The target is an anti-sigma factor antagonist, with this sequence: MHIRGDHAELTVGGSLDVRSAADARTVLHSALDEGAGDLVLDLSDLAALDATGLGVIMGAHRQAGRCGRRLVLRNVPPQMQRLLVATRLHRILAIEGGIRATPL

The binder is a nanobody, and it starts as: EVQLVESGGGVVQPGGSLRLSCAASGFTFSSSSMYWYRQAAGIERELIASIFSNGFTLYVDSVKGRFTISRDNSENTMYLQMNSLRAEDTGLYYCAKTKGGRIIFGGNADEDIEVWGQGTLVTVSS

The predicted pose of the binder on its target:
Amino acid sequence: MHIRGDHAELTVGGSLDVRSAADARTVLHSALDEGAGDLVLDLSDLAALDATGLGVIMGAHRQAGRCGRRLVLRNVPPQMQRLLVATRLHRILAIEGGIRATPL
Amino acid sequence: EVQLVESGGGVVQPGGSLRLSCAASGFTFSSSSMYWYRQAAGIERELIASIFSNGFTLYVDSVKGRFTISRDNSENTMYLQMNSLRAEDTGLYYCAKTKGGRIIFGGNADEDIEVWGQGTLVTVSS
């Protein structure tokens, strides 16, 4: 897993899962603790996500609210979009451009 | 000129301790995220510990519970307290800072690093 950016925008790549979850939480919470406005999480490089990884994103969403900020997901991969719809988390998470089905 | 100068390296037996220092100059230290890397012979540098400008710390698994990163903004100095040293901890230890307030974790982040120190050698041998 890798994360790069600043307090307004982070790119997350690789696998966000049980092995990377603790480190990802620390980075996201550090970024949310400083700055203002939206924190954009760019997921264009995300290769894999499990339930623990989804929990990290939900934790960051809640932390953003506590800081008076908002977590916004950008470039959500198609597999993750389907998972968000299936769990109805797309109704809770802010997603840039909304959810789209990938054309066949 | 932005400079980072590491010190405190040396030779130590397994189970021993060392404290590394990174003296910084030429930039606003208190607003910068700071990083410790190490490089064993024949291997790329690896990030081992991070301390963000807000004081949050992060460690790779191989050093968790043994190493402690800290900073003293009044002295423009970052530290690495290394306890329970092992032979695999042998290598050159570098401090680094990112451009601006950028945050990094994992992967190749060389393009985000503004400056590296020269390195301080740590040798753990029985």

We number residues sequentially along each chain, not by an antibody scheme. Every structure and outcome here is computed, and none is measured.

The site combines a target strand, His2 to Asp6, with a helix face running from Asp23 to Glu34. The binder's CDR3 loop pairs with the strand through backbone hydrogen bonds, while CDR2 lies against the helix and framework Lys64 forms a salt bridge with target Asp23. Each design makes swaps in the running best binder and is compared with it.

## Design 1: positions 52, 54 and 112

We begin with Phe52 to Val, Asn54 to Glu and Asp112 to Trp. On the target, Phe52 rests against Ser30, Asn54 hydrogen-bonds to Asp33, and Asp112 forms a salt bridge with Arg4. Predicted binding is far weaker, and no reliable pose emerges. Glu54 might repel Asp33, but we cannot separate the three swaps.

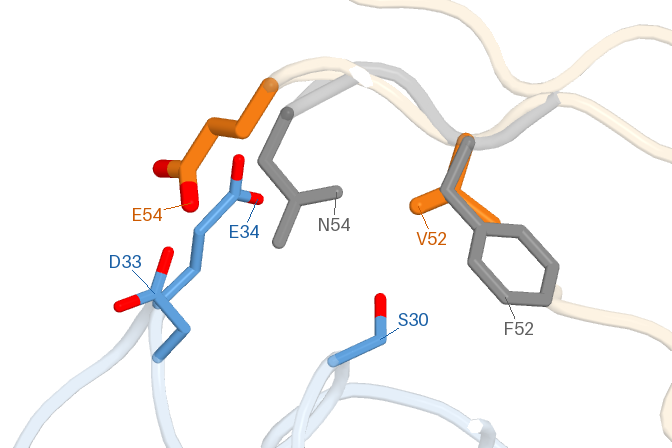
Asn54 to Glu and Phe52 to Val, laid onto the earlier pose near target Ser30, Asp33 and Glu34, with old side chains gray, new ones orange and target residues blue. Here and below, any dashes link polar atoms that lie close in one sampled model; the discussion ignores those that don't recur across predictions.

## Design 2: position 58

Leu58 to Phe changes a residue that leans on target Asp23 and Thr26. This design scores far below the start. Its placement is uncertain, perhaps because a rigid ring cannot fit where leucine meets the helix.

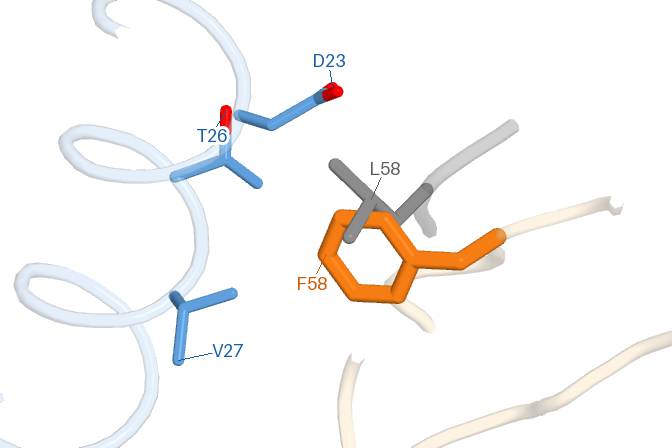
Leu58 to Phe, beside target Asp23, Thr26 and Val27.

## Design 3: position 106

Next is Gly106 to Tyr, where the glycine only grazes target Met1, His2 and Arg4. The result is a much poorer predicted binder, without a dependable pose. The loop may need glycine's small size or backbone freedom.

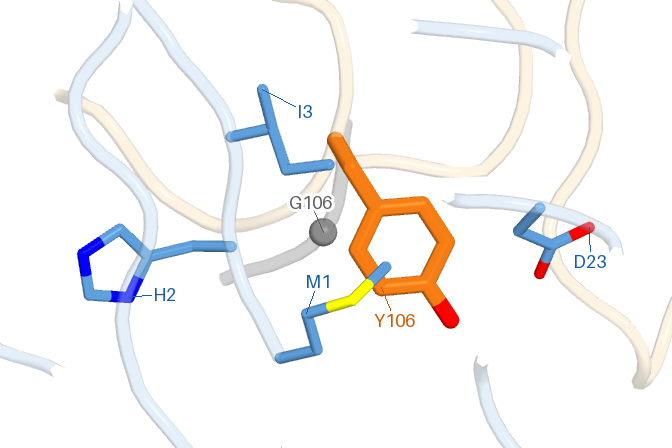
Gly106 to Tyr, near target Met1, His2, Ile3 and Asp23.

## Design 4: position 105

Consider Phe105 to Leu. The ring contacts target Met1, Asp23 and Val27, and the backbone hydrogen-bonds to Ile3. The swap comes out behind in the prediction. Leucine keeps that bond and touches Ile3, Asp23 and Val27, but loses Met1, so it probably fills the space less well.

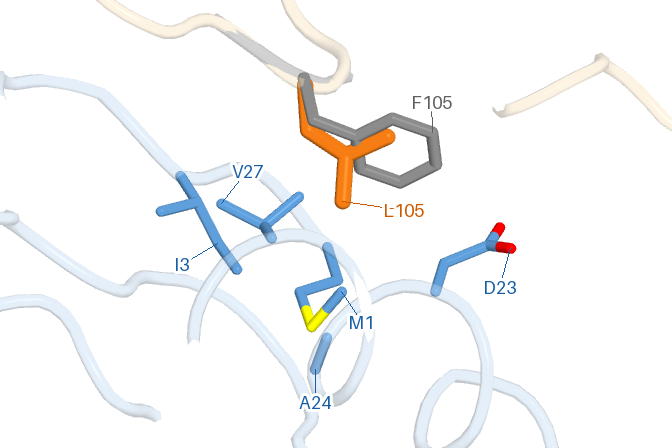
Phe105 to Leu, among target Met1, Ile3, Asp23 and Val27.

## Design 5: position 54

Asn54 to Pro replaces the hydrogen-bond partner of target Asp33. Predicted binding is weaker. Proline sits against target Glu34 instead, and its inability to donate a hydrogen bond is a plausible cost.

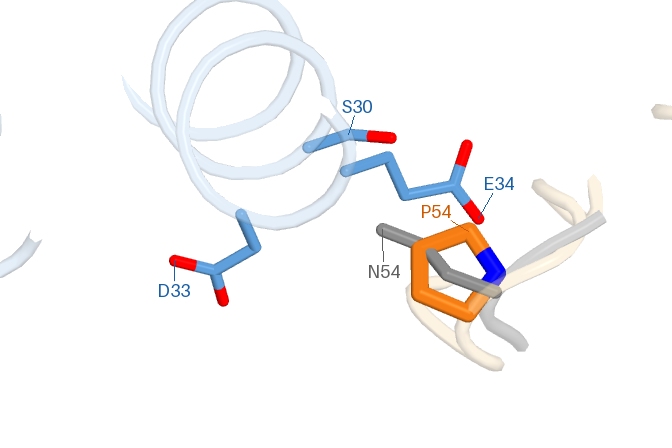
Asn54 to Pro, by target Ser30, Asp33 and Glu34.

## Design 6: positions 102, 103 and 105

Now we combine Arg102 to Asn, Ile103 to Gln and Phe105 to Ile. On the target, Arg102 touches Gly5, Ile103 bonds to the Gly5 backbone and contacts His7 and Ala31, and Phe105 sits as just described. The design falls far behind in the prediction, with no trustworthy pose. Lost nonpolar packing could be responsible, though no single swap can be blamed.

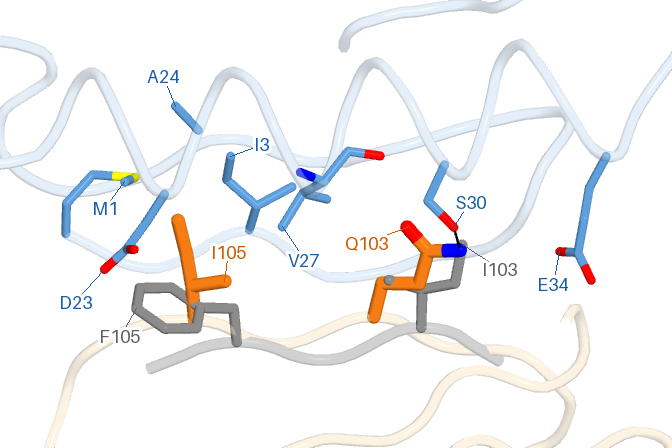
Phe105 to Ile and Ile103 to Gln, near target Ile3, Asp23, Val27, Ser30 and Glu34.

## Design 7: position 57

Thr57 to Tyr alters a residue that just brushes target Thr26. Predicted binding is essentially unchanged, and the start remains the running best. Tyrosine makes the same faint contact, suggesting that its extra bulk lies outside the interface.

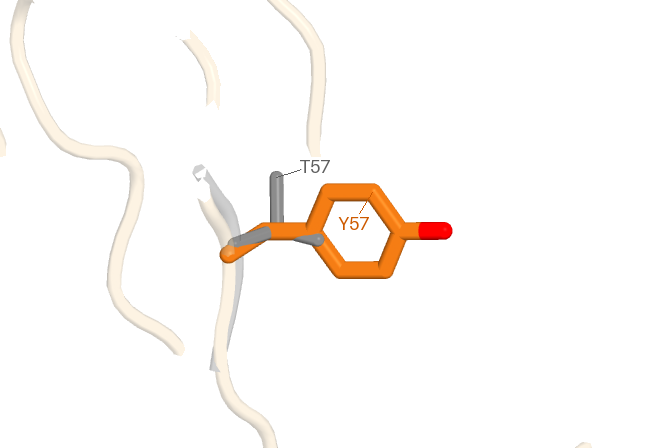
Thr57 to Tyr, with no target residue near enough to draw.

## Design 8: position 56

Next door, Phe56 to Ala removes a ring lying against target His29 and Ser30. This design scores above the start and becomes the running best. Alanine only skims target Thr26 and Ser30, so the contacts do not explain the gain. Possibly the ring hinders how CDR2 settles on the helix.

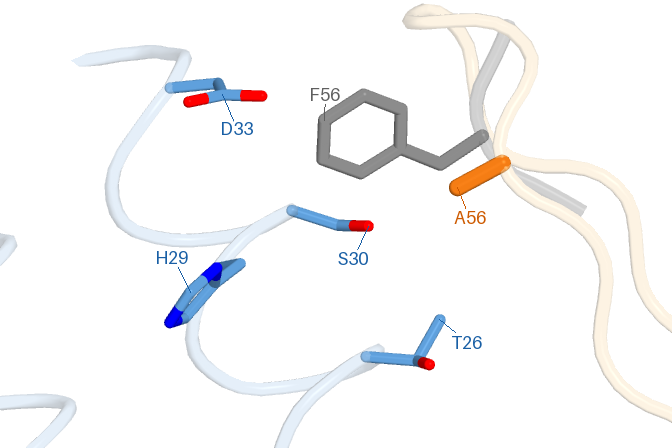
Phe56 to Ala, facing target Thr26, His29, Ser30 and Asp33.

## Design 9: position 109

With Ala56 in place, we come to Ala109 to Gly, at a residue in slight contact with target Arg4. The prediction is about level, so the swap is not kept. Glycine's contact is equally slight. Binder Ile104 and Phe105 gain contacts with the target strand while Asn108 loses its hydrogen bond to Arg4, changes that may cancel.

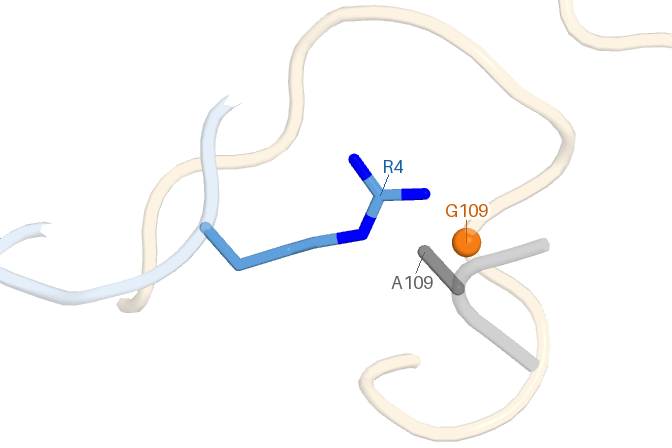
Ala109 to Gly, near target Arg4.

## Design 10: position 112

Asp112 to Glu lengthens an acid that, in the running best, now hardly reaches target Arg4. Predicted binding is stronger, and we carry Glu112 forward. Glutamate packs against Arg4, as does binder Ile104, and Phe105 gains a backbone hydrogen bond to it. The longer acid may hold the arginine where the loop can engage it.

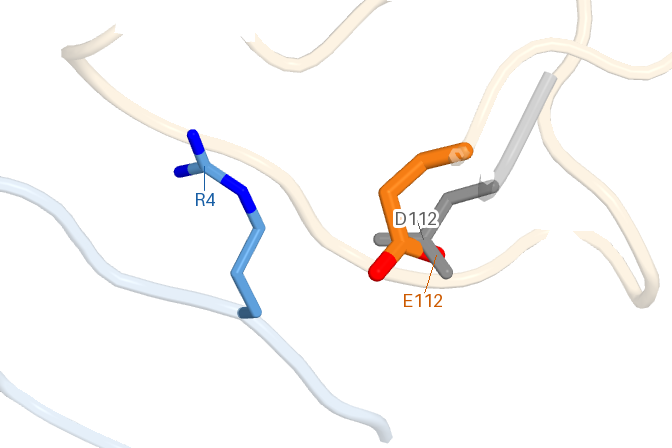
Asp112 to Glu, beside target Arg4.

## Design 11: position 103

Take Ile103 to Phe. The isoleucine currently touches target Asp6, Leu10 and Ala31, and pairs with the Gly5 backbone. The design scores about the same, so isoleucine stays. Phenylalanine keeps those contacts and adds packing against Gly5, His7, Val27 and Ser30, while binder Phe52 reaches Val27. More contact need not mean stronger predicted binding.

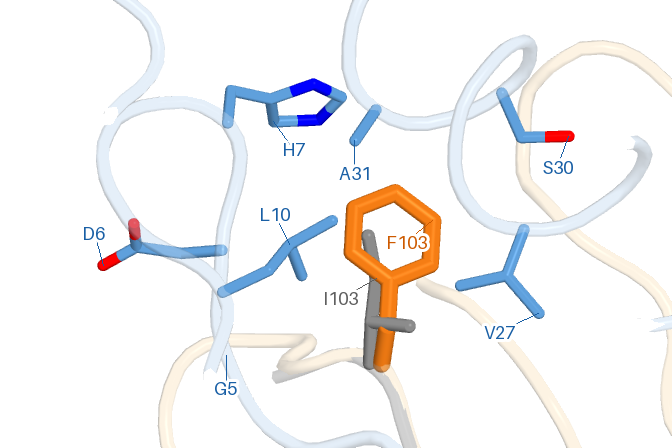
Ile103 to Phe, among target Gly5, Asp6, His7, Leu10, Val27, Ser30 and Ala31.

## Design 12: position 104

Ile104 to Val trims a side chain resting on target Arg4. This is a poorer predicted binder than the running best. Valine still meets Arg4, but may cover less of its nonpolar stem.

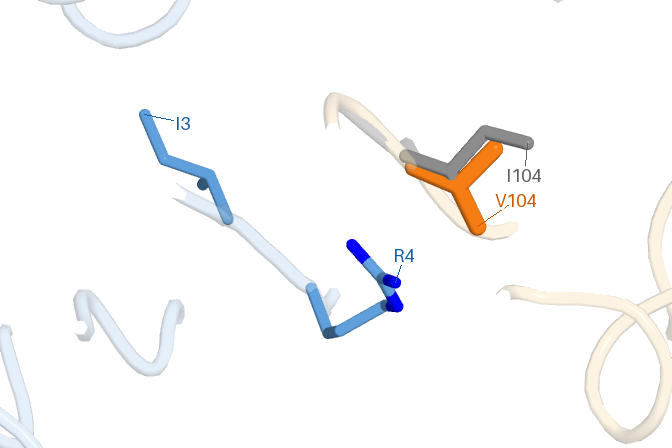
Ile104 to Val, by target Ile3 and Arg4.

## Design 13: position 112

Glu112 to Ile puts a hydrocarbon in place of the acid lying against target Arg4. It scores far below the running best. Isoleucine finds no lasting target contact, binder Ile104 and Phe105 lose their hold on Arg4, and Ile103 trades target Asp6 for His7. This suggests that glutamate's charge and reach help organize the loop.

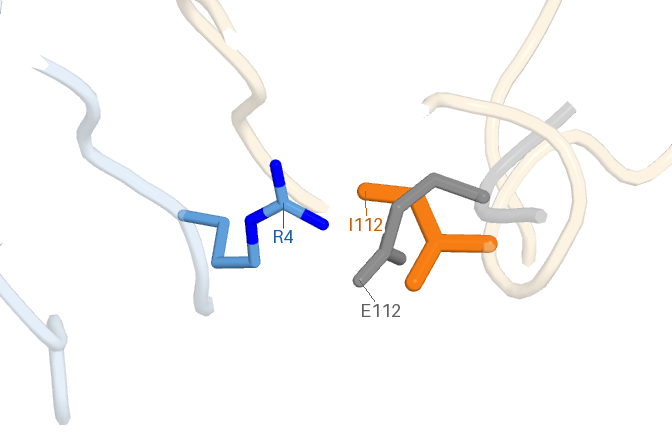
Glu112 to Ile, near target Arg4.

## Design 14: position 106

Gly106 to Arg changes a residue that now makes a backbone hydrogen bond to target Arg4. Predicted binding is much weaker, and the binder cannot be placed reliably. Charge repulsion is possible, but tyrosine fares badly too, so losing glycine is the simpler explanation.

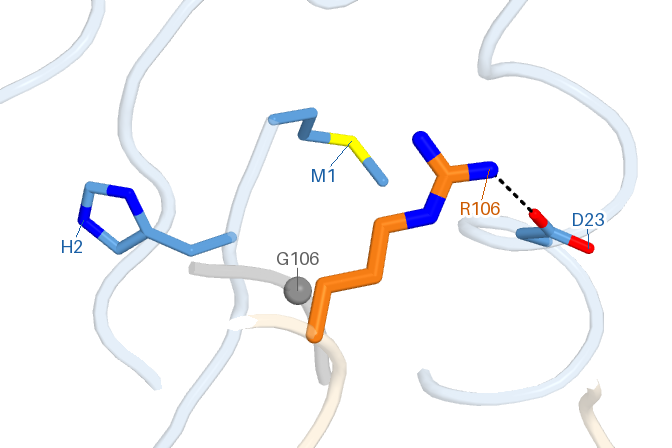
Gly106 to Arg, near target Met1, His2 and Asp23.

## Design 15: position 104

Ile104 to Leu keeps the size of this contact with target Arg4 but moves its branch point. The design comes out far behind in the prediction. Leucine still touches Arg4, and binder Phe52 gains target Val27, so the contacts leave the drop unexplained. Since valine costs less, branching next to the backbone may matter, as it favors an extended strand.

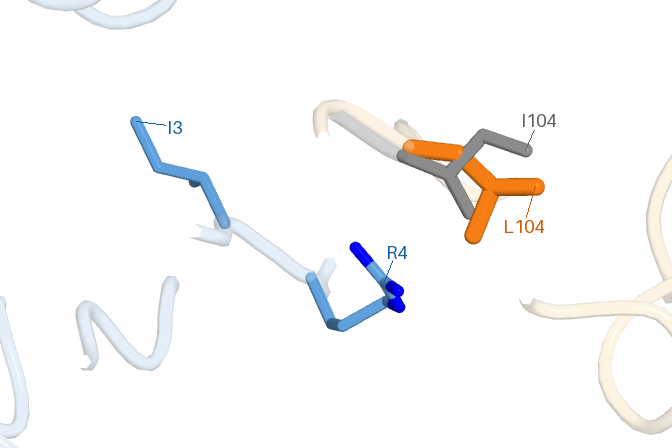
Ile104 to Leu, by target Ile3 and Arg4.

## Design 16: positions 53, 103 and 105

Here we have Ser53 to Arg, Ile103 to Phe and Phe105 to Trp. On the target, Ser53 hydrogen-bonds to Glu34, and Ile103 meets Gly5, Asp6, Leu10 and Ala31. Phe105 touches Met1, Ile3, Asp23 and Val27, with backbone bonds to Ile3 and Arg4. The combination is a better predicted binder and becomes the running best.

Arg53 forms a salt bridge with Glu34, Phe103 spans strand and helix, and Phe52 reaches Val27. Trp105 packs less widely, but keeps the Ile3 bond and hydrogen-bonds to Asp23. Phe103 alone makes little difference, so the new partners for the target's acids may help, though neither is tested separately.

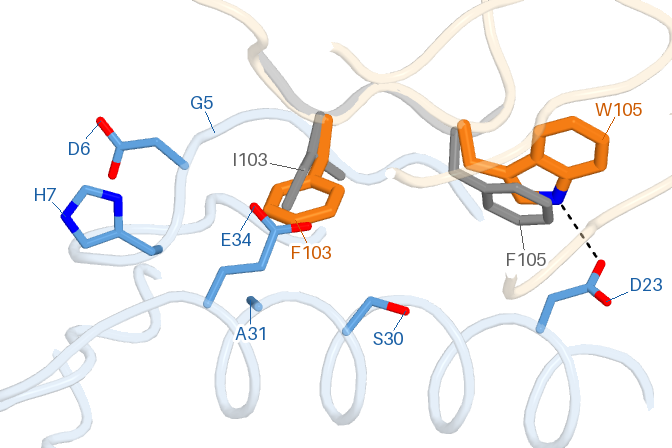
Ile103 to Phe and Phe105 to Trp, among target Gly5, Asp6, Asp23, Ser30, Ala31 and Glu34.

## What this target wants

The overall best carries Phe56 to Ala, Asp112 to Glu, Ser53 to Arg, Ile103 to Phe and Phe105 to Trp. It scores far above the start, and its interface is predicted with confidence.

Its sequence is: EVQLVESGGGVVQPGGSLRLSCAASGFTFSSSSMYWYRQAAGIERELIASIFRNGATLYVDSVKGRFTISRDNSENTMYLQMNSLRAEDTGLYYCAKTKGGRFIWGGNADEEIEVWGQGTLVTVSS

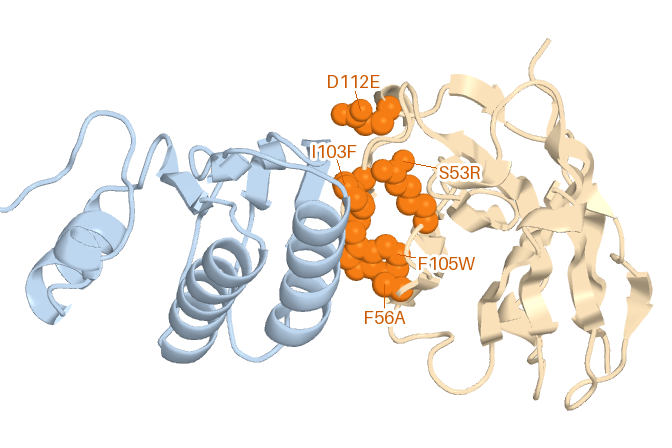
The whole final complex, with the target pale blue, the binder pale orange and side chains that differ from the start as orange spheres.

Along the strand, the predictions favor backbone pairing of binder positions 103 and 105 with target Gly5 and Ile3. They favor a bulky nonpolar residue at 103 and a large aromatic at 105. Around target Arg4, they prefer glycine at 106, isoleucine at 104 and glutamate at 112, although the latter two are not among the final model's main contacts.

Along the helix, they favor partners for the target's acids: Lys64 and Trp105 for Asp23, Asn54 for Asp33, and Arg53 for Glu34. Binder Phe52 and Leu58 supply packing, with a small residue at 56.

The predictions argue against phenylalanine at 56 or 58, proline at 54, valine or leucine at 104, a smaller aliphatic residue at 105, bulk at 106 and a nonpolar residue at 112.